Nanobody substitutions against an Enterobacterales immunity protein

The site on this immunity protein from Enterobacterales posed a problem of mixed chemistry. Its largely helical surface put acidic, basic and small polar side chains beside exposed aromatic and aliphatic ones, so a binder had to accommodate charges and hydrogen bonds while covering nonpolar patches. The binder was a 123-residue nanobody (VHH). All structures and outcomes described here were computed, and none rests on a binding measurement.

Target sequence: MIDLDRLAKEENISDVIAFLVRGEGGFGYPQMDRFFSRHNFSVIGNGEFIRVFEQLRQNGIVVWGDKMLVKKGPNWKEPKFVTEKKYGIE

Starting nanobody: QVQLVETGGGLVQAGGSLRLSCVASGGTSGIHTMGWFRQAPGKERDFVAGIRWDDGGTYYQDSVKGRFTISRDNAKNTVYLQMNSLKPEDTAVYYCKALLFYGGTPLNYELVWGRGTLVTVSS

Predicted complex (target, then binder):
Amino acid sequence: MIDLDRLAKEENISDVIAFLVRGEGGFGYPQMDRFFSRHNFSVIGNGEFIRVFEQLRQNGIVVWGDKMLVKKGPNWKEPKFVTEKKYGIE
Amino acid sequence: QVQLVETGGGLVQAGGSLRLSCVASGGTSGIHTMGWFRQAPGKERDFVAGIRWDDGGTYYQDSVKGRFTISRDNAKNTVYLQMNSLKPEDTAVYYCKALLFYGGTPLNYELVWGRGTLVTVSS
């Protein structure tokens, strides 16, 4: 079982966002927002999450899909904690 | 333009209680979250408590859990922080903060800080 609190609190927000959208269908922005609210609310409340999200979008790492869906962008890369198998994720 | 005004700060003895209020005024229809942060002298501004506006979910820094309670009054665009069992280490300027989304989209957002209210807890 992945420790979602640890992931949300210890990893860079940018890497966690990249991880959440790695699936072919992407990940909804409202679900991402609730994920961080649940596991690390301070980054929602202090505005860090929305600022990092906008930077990733501007840099082509994520893109908008339909109806607030977030998808991998042309510059998306597997997050380091996945490639290093830190949490046993493949 | 959205403005946040905190009230309720003051001097209190350890073990005492205070209730802070934060009123949001102006174009407040897009409030997504509101909450409290605090800054002790020489320290970074730290998260204290927050509330999501859509479902009323509440969130707390571990050090205040069980002692502080955040609540809201939607009709008044107001958030409250009930602070019980206060300790000298709770001494700080307490800031209200809001995140607003306009048009139901994170593409059009605003982050607003209040001016702060001082809480001093004496031993």
């Amino acid at each position: 079982m992945i420790d979602l609190d640890r992931l949300a609190k210890e990893e860079n927000i940018s890497d966690v966002i990249a991880f959440l959208v790695r699936g072919e269908g992407g990940f909804g922005y409202p679900q991402m927002d609730r994920f961080f609210s649940r596991h690390n609310f301070s980054v929602i409340g202090n505005g860090e999450f929305i600022r990092v999200f906008e930077q990733l979008r501007q840099n082509g790492i994520v893109v908008w899909g339909d109806k607030m869906l977030v998808k991998k962008g042309p510059n998306w890369k597997e997050p380091k904690f996945v490639t290093e198998k830190k949490y046993g994720i493949e | 333009q959205v403005q946040l005004v905190e009230t309720g700060g003051g001097l209190v003895q350890a073990g005492g209680s205070l209730r802070l209020s934060c009123v949001a005024s102006g174009g407040t229809s897009g409030i997504h979250t509101m909450g409290w942060f605090r800054q002790a002298p020489g320290k970074e501004r730290d998260f204290v408590a927050g509330i999501r506006w859509d479902d009323g979910g509440t969130y707390y820094q571990d050090s205040v859990k069980g002692r502080f309670t955040i609540s809201r009054d939607n009709a008044k665009n107001t958030v409250y922080l009930q602070m019980n069992s206060l300790k000298p280490e709770d001494t700080a300027v307490y800031y209200c903060k809001a995140l607003l989304f306009y048009g139901g989209t994170p593409l059009n957002y605003e982050l607003v800080w209040g001016r702060g209210t001082l809480v001093t807890v004496s031993s």

Residues were numbered sequentially along each chain, without an antibody numbering scheme. Every substitution was made in the nanobody, and each variant was compared with the parent sequence, meaning the best design up to that point.

Variant 1. L107Y, in CDR3, gave a better predicted binder. Leu107 had rested against the target's Trp64, and tyrosine kept that partner. Its broad ring probably suited the flat indole better than a branched aliphatic chain did. Tyr107 was carried forward.

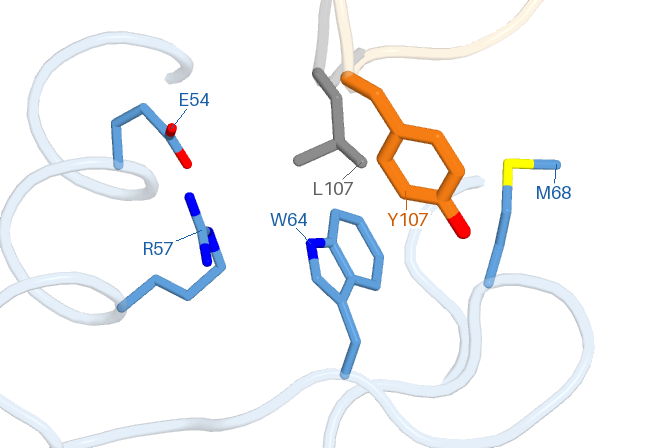
L107Y with target Glu54, Arg57, Trp64 and Met68; close-ups show the old side chain in gray, the new one in orange and target residues in blue. Throughout, dashed lines are the polar contacts of just the one model drawn; the text counts only contacts that most of the models share.

Variant 2. D55Q, in CDR2, was predicted to diminish binding. Asp55 had formed a salt bridge with target Arg34 in the starting design, but it had no stable contact in the parent, and glutamine made none either. Binder Lys97 gained a hydrogen bond to the backbone of target Asn46. The contacts did not explain the loss, although removing negative charge near Arg34 may have mattered. Asp55 stayed.

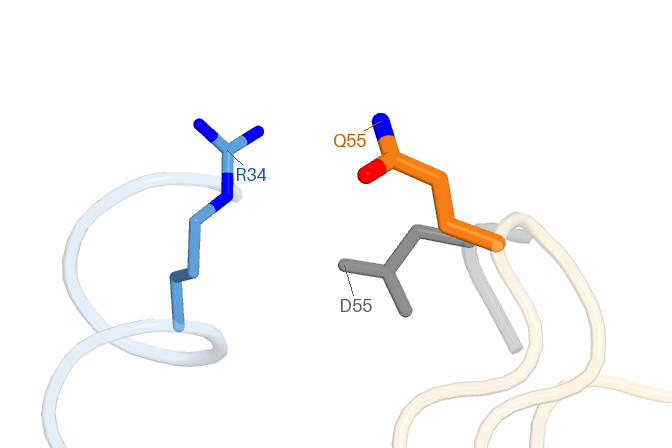
D55Q with target Arg34.

Variant 3. Y59E, in CDR2, was expected to reduce affinity sharply. Tyr59 had lain against target Ser37 and Phe41, whereas the glutamate variant could not be placed reliably on the target. A carboxylate is costly to bury and was probably a poor replacement for a ring beside Phe41. The parent was kept.

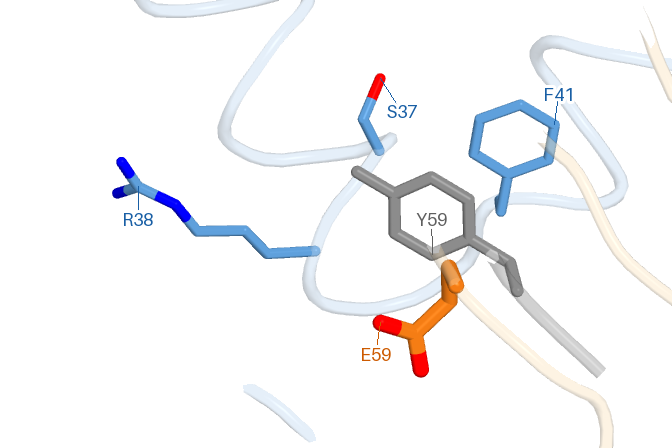
Y59E with target Ser37, Arg38 and Phe41.

Variant 4. R52D and Y59D in CDR2, with Y107I in CDR3, made a far poorer predicted binder, and its binding mode was uncertain. In the parent, Arg52 formed a salt bridge with target Asp33 and a hydrogen bond to Ser37, despite lying near the like charge of Arg34. Aspartate there would have faced Asp33 with another acid. The rings that met target Phe41 and Trp64 were also removed, so no single cause could be assigned. The variant was dropped.

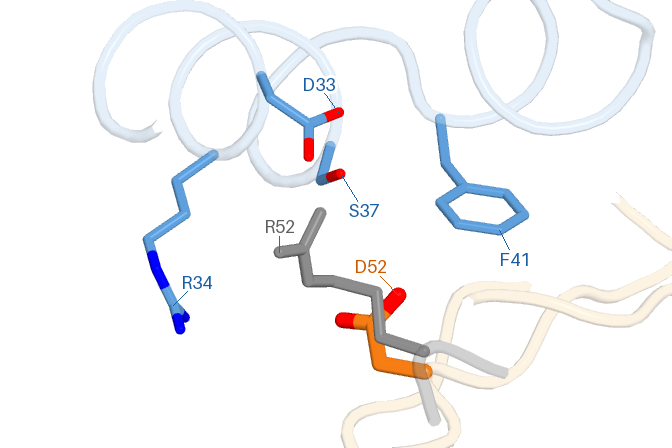
R52D with target Asp33, Arg34, Ser37 and Phe41, the variant overlaid on the parent's pose.

Variant 5. Combining Y59D, Y107R and L111A was predicted to diminish binding greatly, and no dependable complex emerged. Charged side chains replaced the tyrosines that had met target Phe41 and Trp64, while alanine shortened the CDR3 leucine that had touched target Gly47 and Arg51. The result agreed with the earlier acids at position 59, but any of the three changes could have contributed. None was retained.

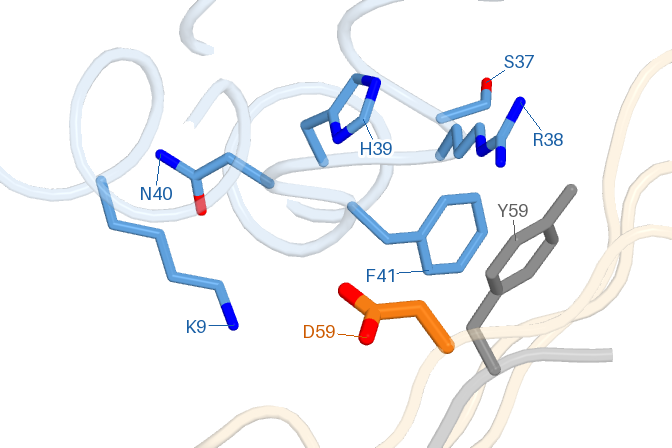
Y59D with target Lys9, Ser37, Arg38, His39, Asn40 and Phe41.

Variant 6. H32Y in CDR1, together with R52Y and Y107L, was expected to reduce affinity markedly. The model settled on no clear orientation. Both His32 and Arg52 had bonded to target Asp33, so both of that acid's partners changed at once, and position 107 returned to the less favored leucine. Their separate effects were unresolved, and the parent stood.

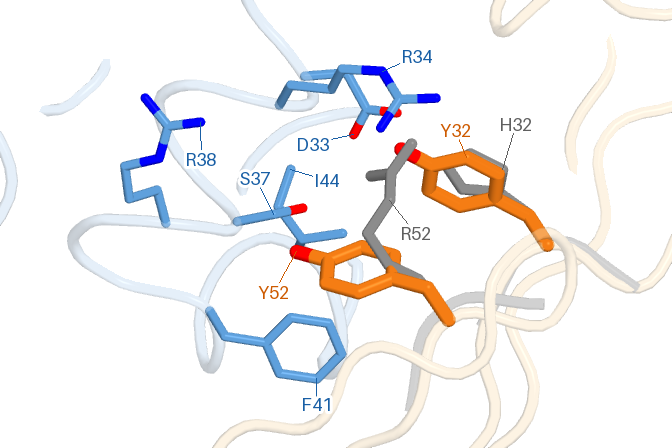
R52Y and H32Y with target Asp33, Arg34, Ser37, Arg38, Phe41 and Ile44, the variant superposed on the parent's pose.

Variant 7. With G50D in CDR2 and K97R and P106Y in CDR3, the nanobody was a much poorer predicted binder and lacked a trustworthy pose. Gly50 had grazed target Phe41, Lys97 had leaned on Asn46, and Pro106 had nestled against Tyr29, Trp64 and Met68. All three replacements were larger, so crowding was a plausible cause, as was the new charge near Phe41. The set was discarded.

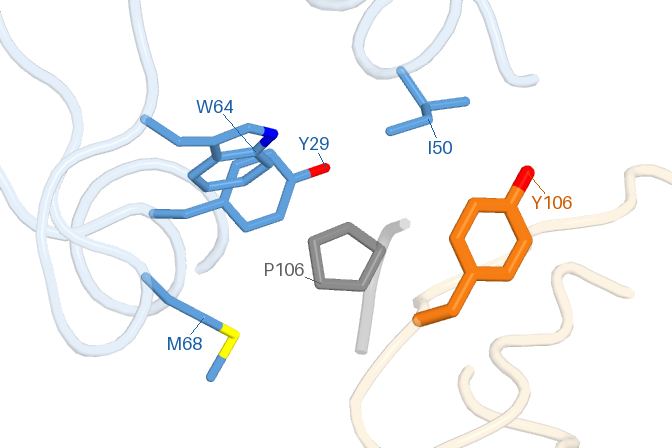
P106Y with target Tyr29, Ile50, Trp64 and Met68, the variant placed on the parent's pose.

Variant 8. Three CDR2 substitutions, I51T, D55Y and Y59I, were predicted to diminish binding severely and left the docking uncertain. Ile51 had only brushed target Phe41 and Asp55 had lacked a lasting partner, so Tyr59 was the main contact altered. Nonpolar character alone may not have been enough at position 59, though the other two changes could have disturbed the loop. The parent was unchanged.

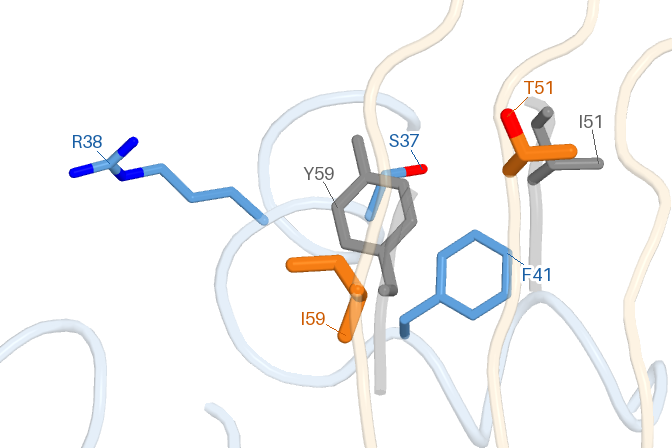
Y59I and I51T with target Ser37, Arg38 and Phe41.

Variant 9. Y109S, in CDR3, was enough to make a far poorer predicted binder. Tyr109 had covered target Ile50, which serine scarcely reached. Binder Leu99 picked up contact with Ile50, Arg52 with target Arg34, and Lys97 hydrogen-bonded to the backbone of target Gly45, but these gains did not compensate. Ile50 appeared to need a large side chain over it, and Tyr109 remained.

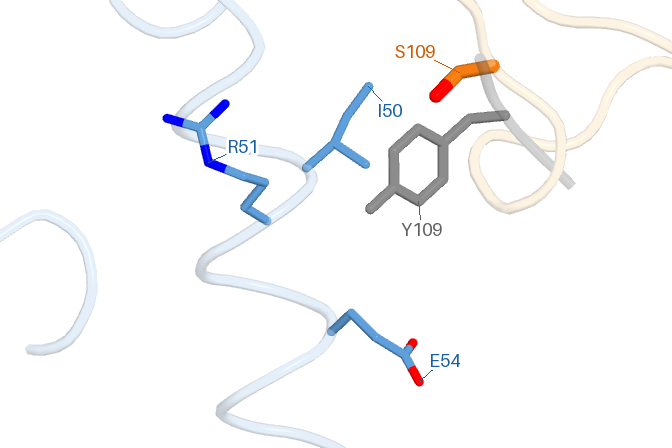
Y109S with target Ile50, Arg51 and Glu54.

Variant 10. D54S, in CDR2, was expected to reduce affinity. Asp54 had formed a salt bridge with target Arg34, whereas the short, neutral serine found no consistent partner. Binder Arg52 now lay against Arg34, and Lys97 bonded to the backbone of target Asn46. Loss of the ion pair was the likely cause, and aspartate was kept.

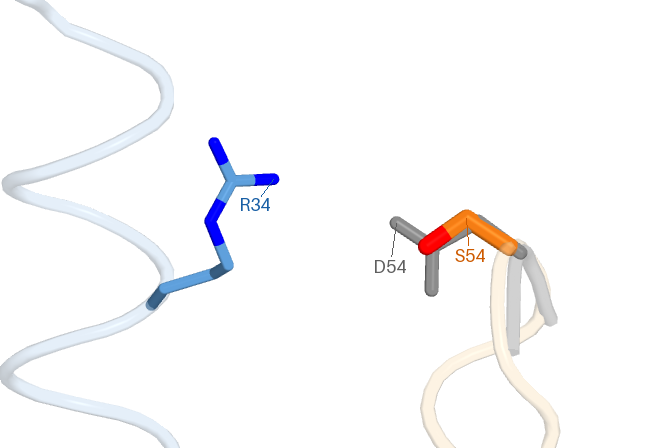
D54S with target Arg34.

Variant 11. T33I in CDR1, along with Y59H and K97S, was predicted to boost binding. Isoleucine kept threonine's contact with target Phe41 and reached Ile44, a sensible nonpolar match. His59 preserved a ring against target Ser37 and Phe41 and added a hydrogen bond to the Ser37 backbone. Ser97 gave up lysine's contact with target Asn46 and only skimmed Gly45. Meanwhile, binder Leu111 moved from Gly47 to Asn46, Trp113 also met Asn46, and Phe101 reached target Ile50. The credit could not be divided, and all three substitutions entered the parent sequence.

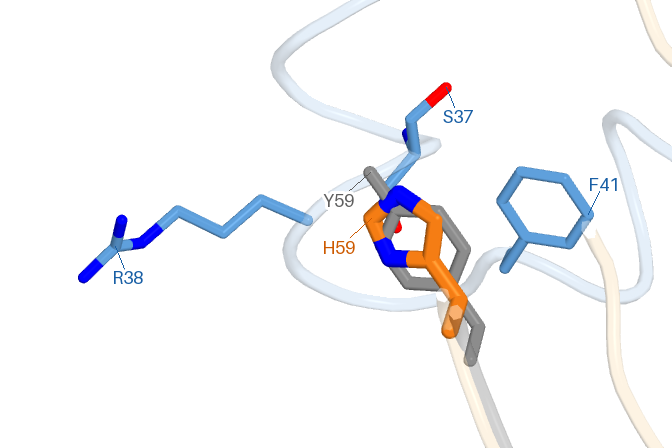
Y59H with target Ser37, Arg38 and Phe41.

Variant 12. I33Y, R52Y and H59Y together gave a poorer predicted binder. Tyr33 extended its predecessor's contacts to target Gly45. Tyr52 hydrogen-bonded to target Asp33 and Ser37 and lay along them and Arg34, but could not form arginine's salt bridge. Tyr59 added target Arg38 while losing the backbone hydrogen bond, and binder Phe101 left target Ile50. The wider aromatic contact apparently did not repay these losses, and the parent was retained.

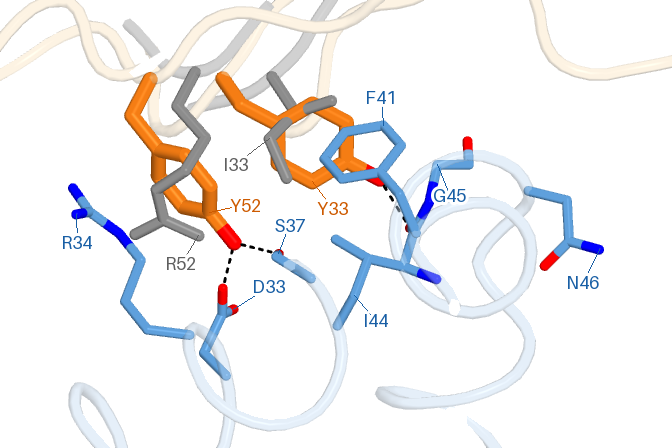
R52Y and I33Y with target Asp33, Arg34, Ser37, Phe41, Ile44, Gly45 and Asn46.

Variant 13. D54N was predicted to diminish binding. The salt bridge with target Arg34 disappeared, and asparagine made no persistent contact in its place. Because asparagine nearly matches aspartate in shape, this result and the earlier serine pointed to charge as the useful property. Asp54 stayed.

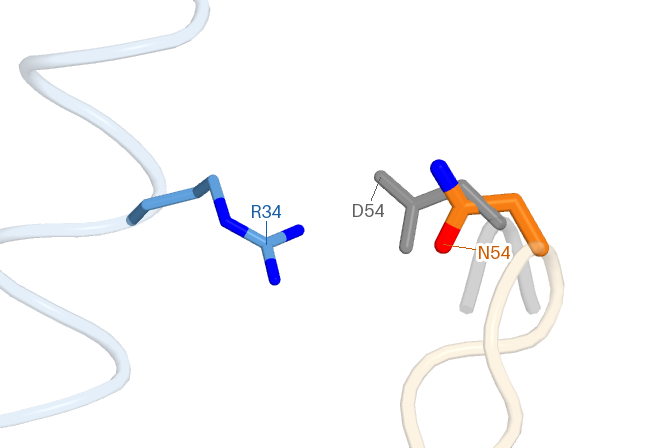
D54N with target Arg34.

Variant 14. R52W, D54K and L111Y were jointly expected to reduce affinity steeply, with no credible binding geometry. The charges behind the salt bridges to target Asp33 and Arg34 were both lost, and lysine would have brought positive charge toward Arg34. These changes could have masked any effect of replacing Leu111 beside target Asn46. None was carried forward.

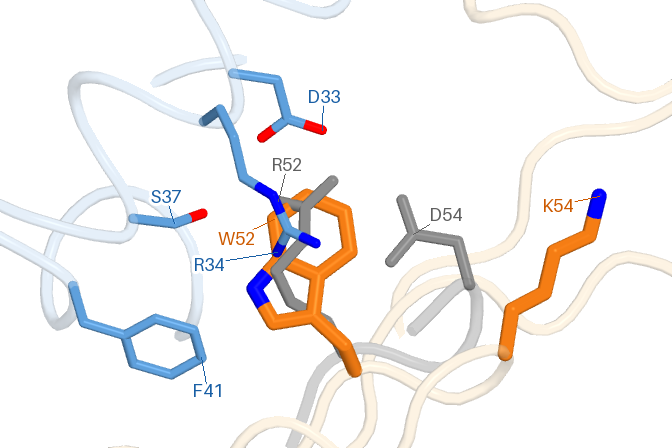
R52W and D54K with target Asp33, Arg34, Ser37 and Phe41.

Variant 15. L111F was expected to enhance affinity. Leucine had touched only target Asn46, whereas phenylalanine spanned Gly45, Asn46 and Gly47. Glycines leave the backbone exposed, which probably offered a good seat for a flat ring. The gain came even though binder Phe101 lost contact with target Ile50, and Phe111 joined the parent sequence.

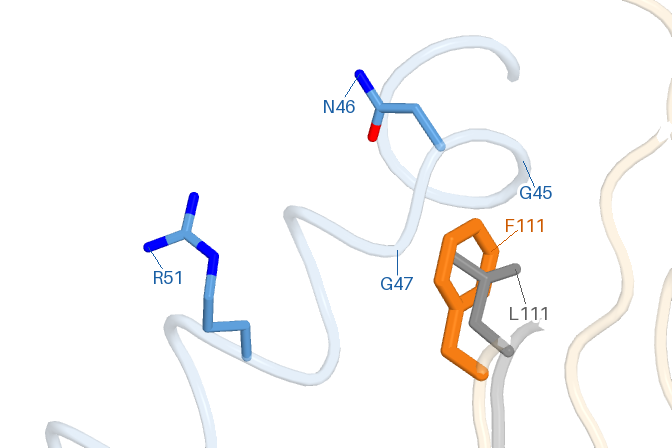
L111F with target Gly45, Asn46, Gly47 and Arg51.

Variant 16. P106V produced a poorer predicted binder. Valine met the same target residues as proline, namely Tyr29, Trp64 and Met68, but binder Phe101 lost contact with Tyr29 and Thr105 with Met68. Proline's constrained backbone may have held CDR3 in a shape that positioned those neighbors. Pro106 was kept.

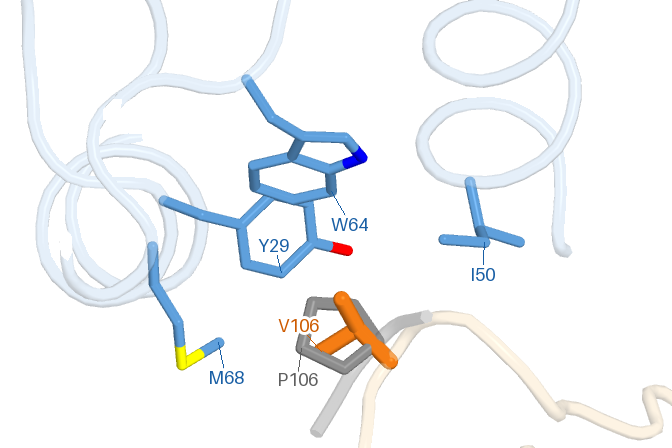
P106V with target Tyr29, Ile50, Trp64 and Met68.

The best design overall was variant 15, carrying T33I, Y59H, K97S, L107Y and L111F. It was a far better predicted binder than the starting nanobody, and its interface was modelled with confidence.

Final nanobody: QVQLVETGGGLVQAGGSLRLSCVASGGTSGIHIMGWFRQAPGKERDFVAGIRWDDGGTHYQDSVKGRFTISRDNAKNTVYLQMNSLKPEDTAVYYCSALLFYGGTPYNYEFVWGRGTLVTVSS

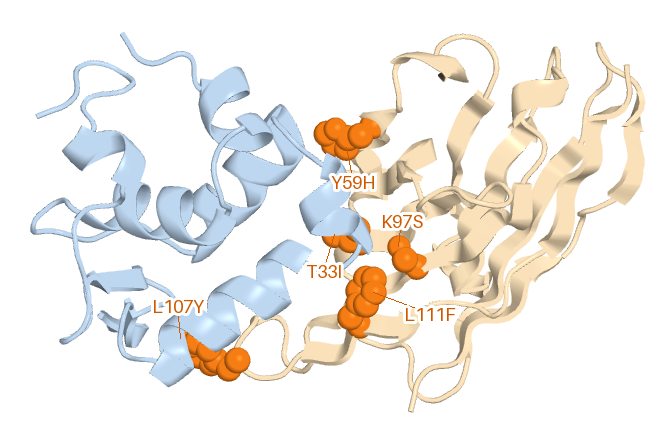
The whole final complex, with the target in pale blue, the nanobody in pale orange and side chains that differ from the start as orange spheres.

At the target's charged patch, the predictions favored complementary partners: binder Asp54 for Arg34, and binder Arg52 and His32 for Asp33. The evidence was most direct for Asp54, since the other two were changed only in combinations. Around target Ser37, Phe41 and Ile44, they favored a ring at binder position 59, with His59 and Ile33 arriving in the same improved variant as the small Ser97. Framework Phe37 and Phe47 of the nanobody, neither of them varied, lay against the target's Phe41 to Asn46 stretch.

In CDR3, the predictions favored Pro106 against target Tyr29, Trp64 and Met68, and aromatic side chains nearby. These were Tyr107 on Trp64, which in the final model also touched Met68 and hydrogen-bonded to its backbone, Tyr109 over Ile50, and Phe111 across Gly45 to Gly47. They disfavored removing the negative charge at binder position 54 or 55, placing an acid at 59, shrinking 109 to serine and replacing Pro106. Rings helped against nonpolar side chains and exposed backbone, but every variant that traded Arg52 for a ring was a poorer predicted binder.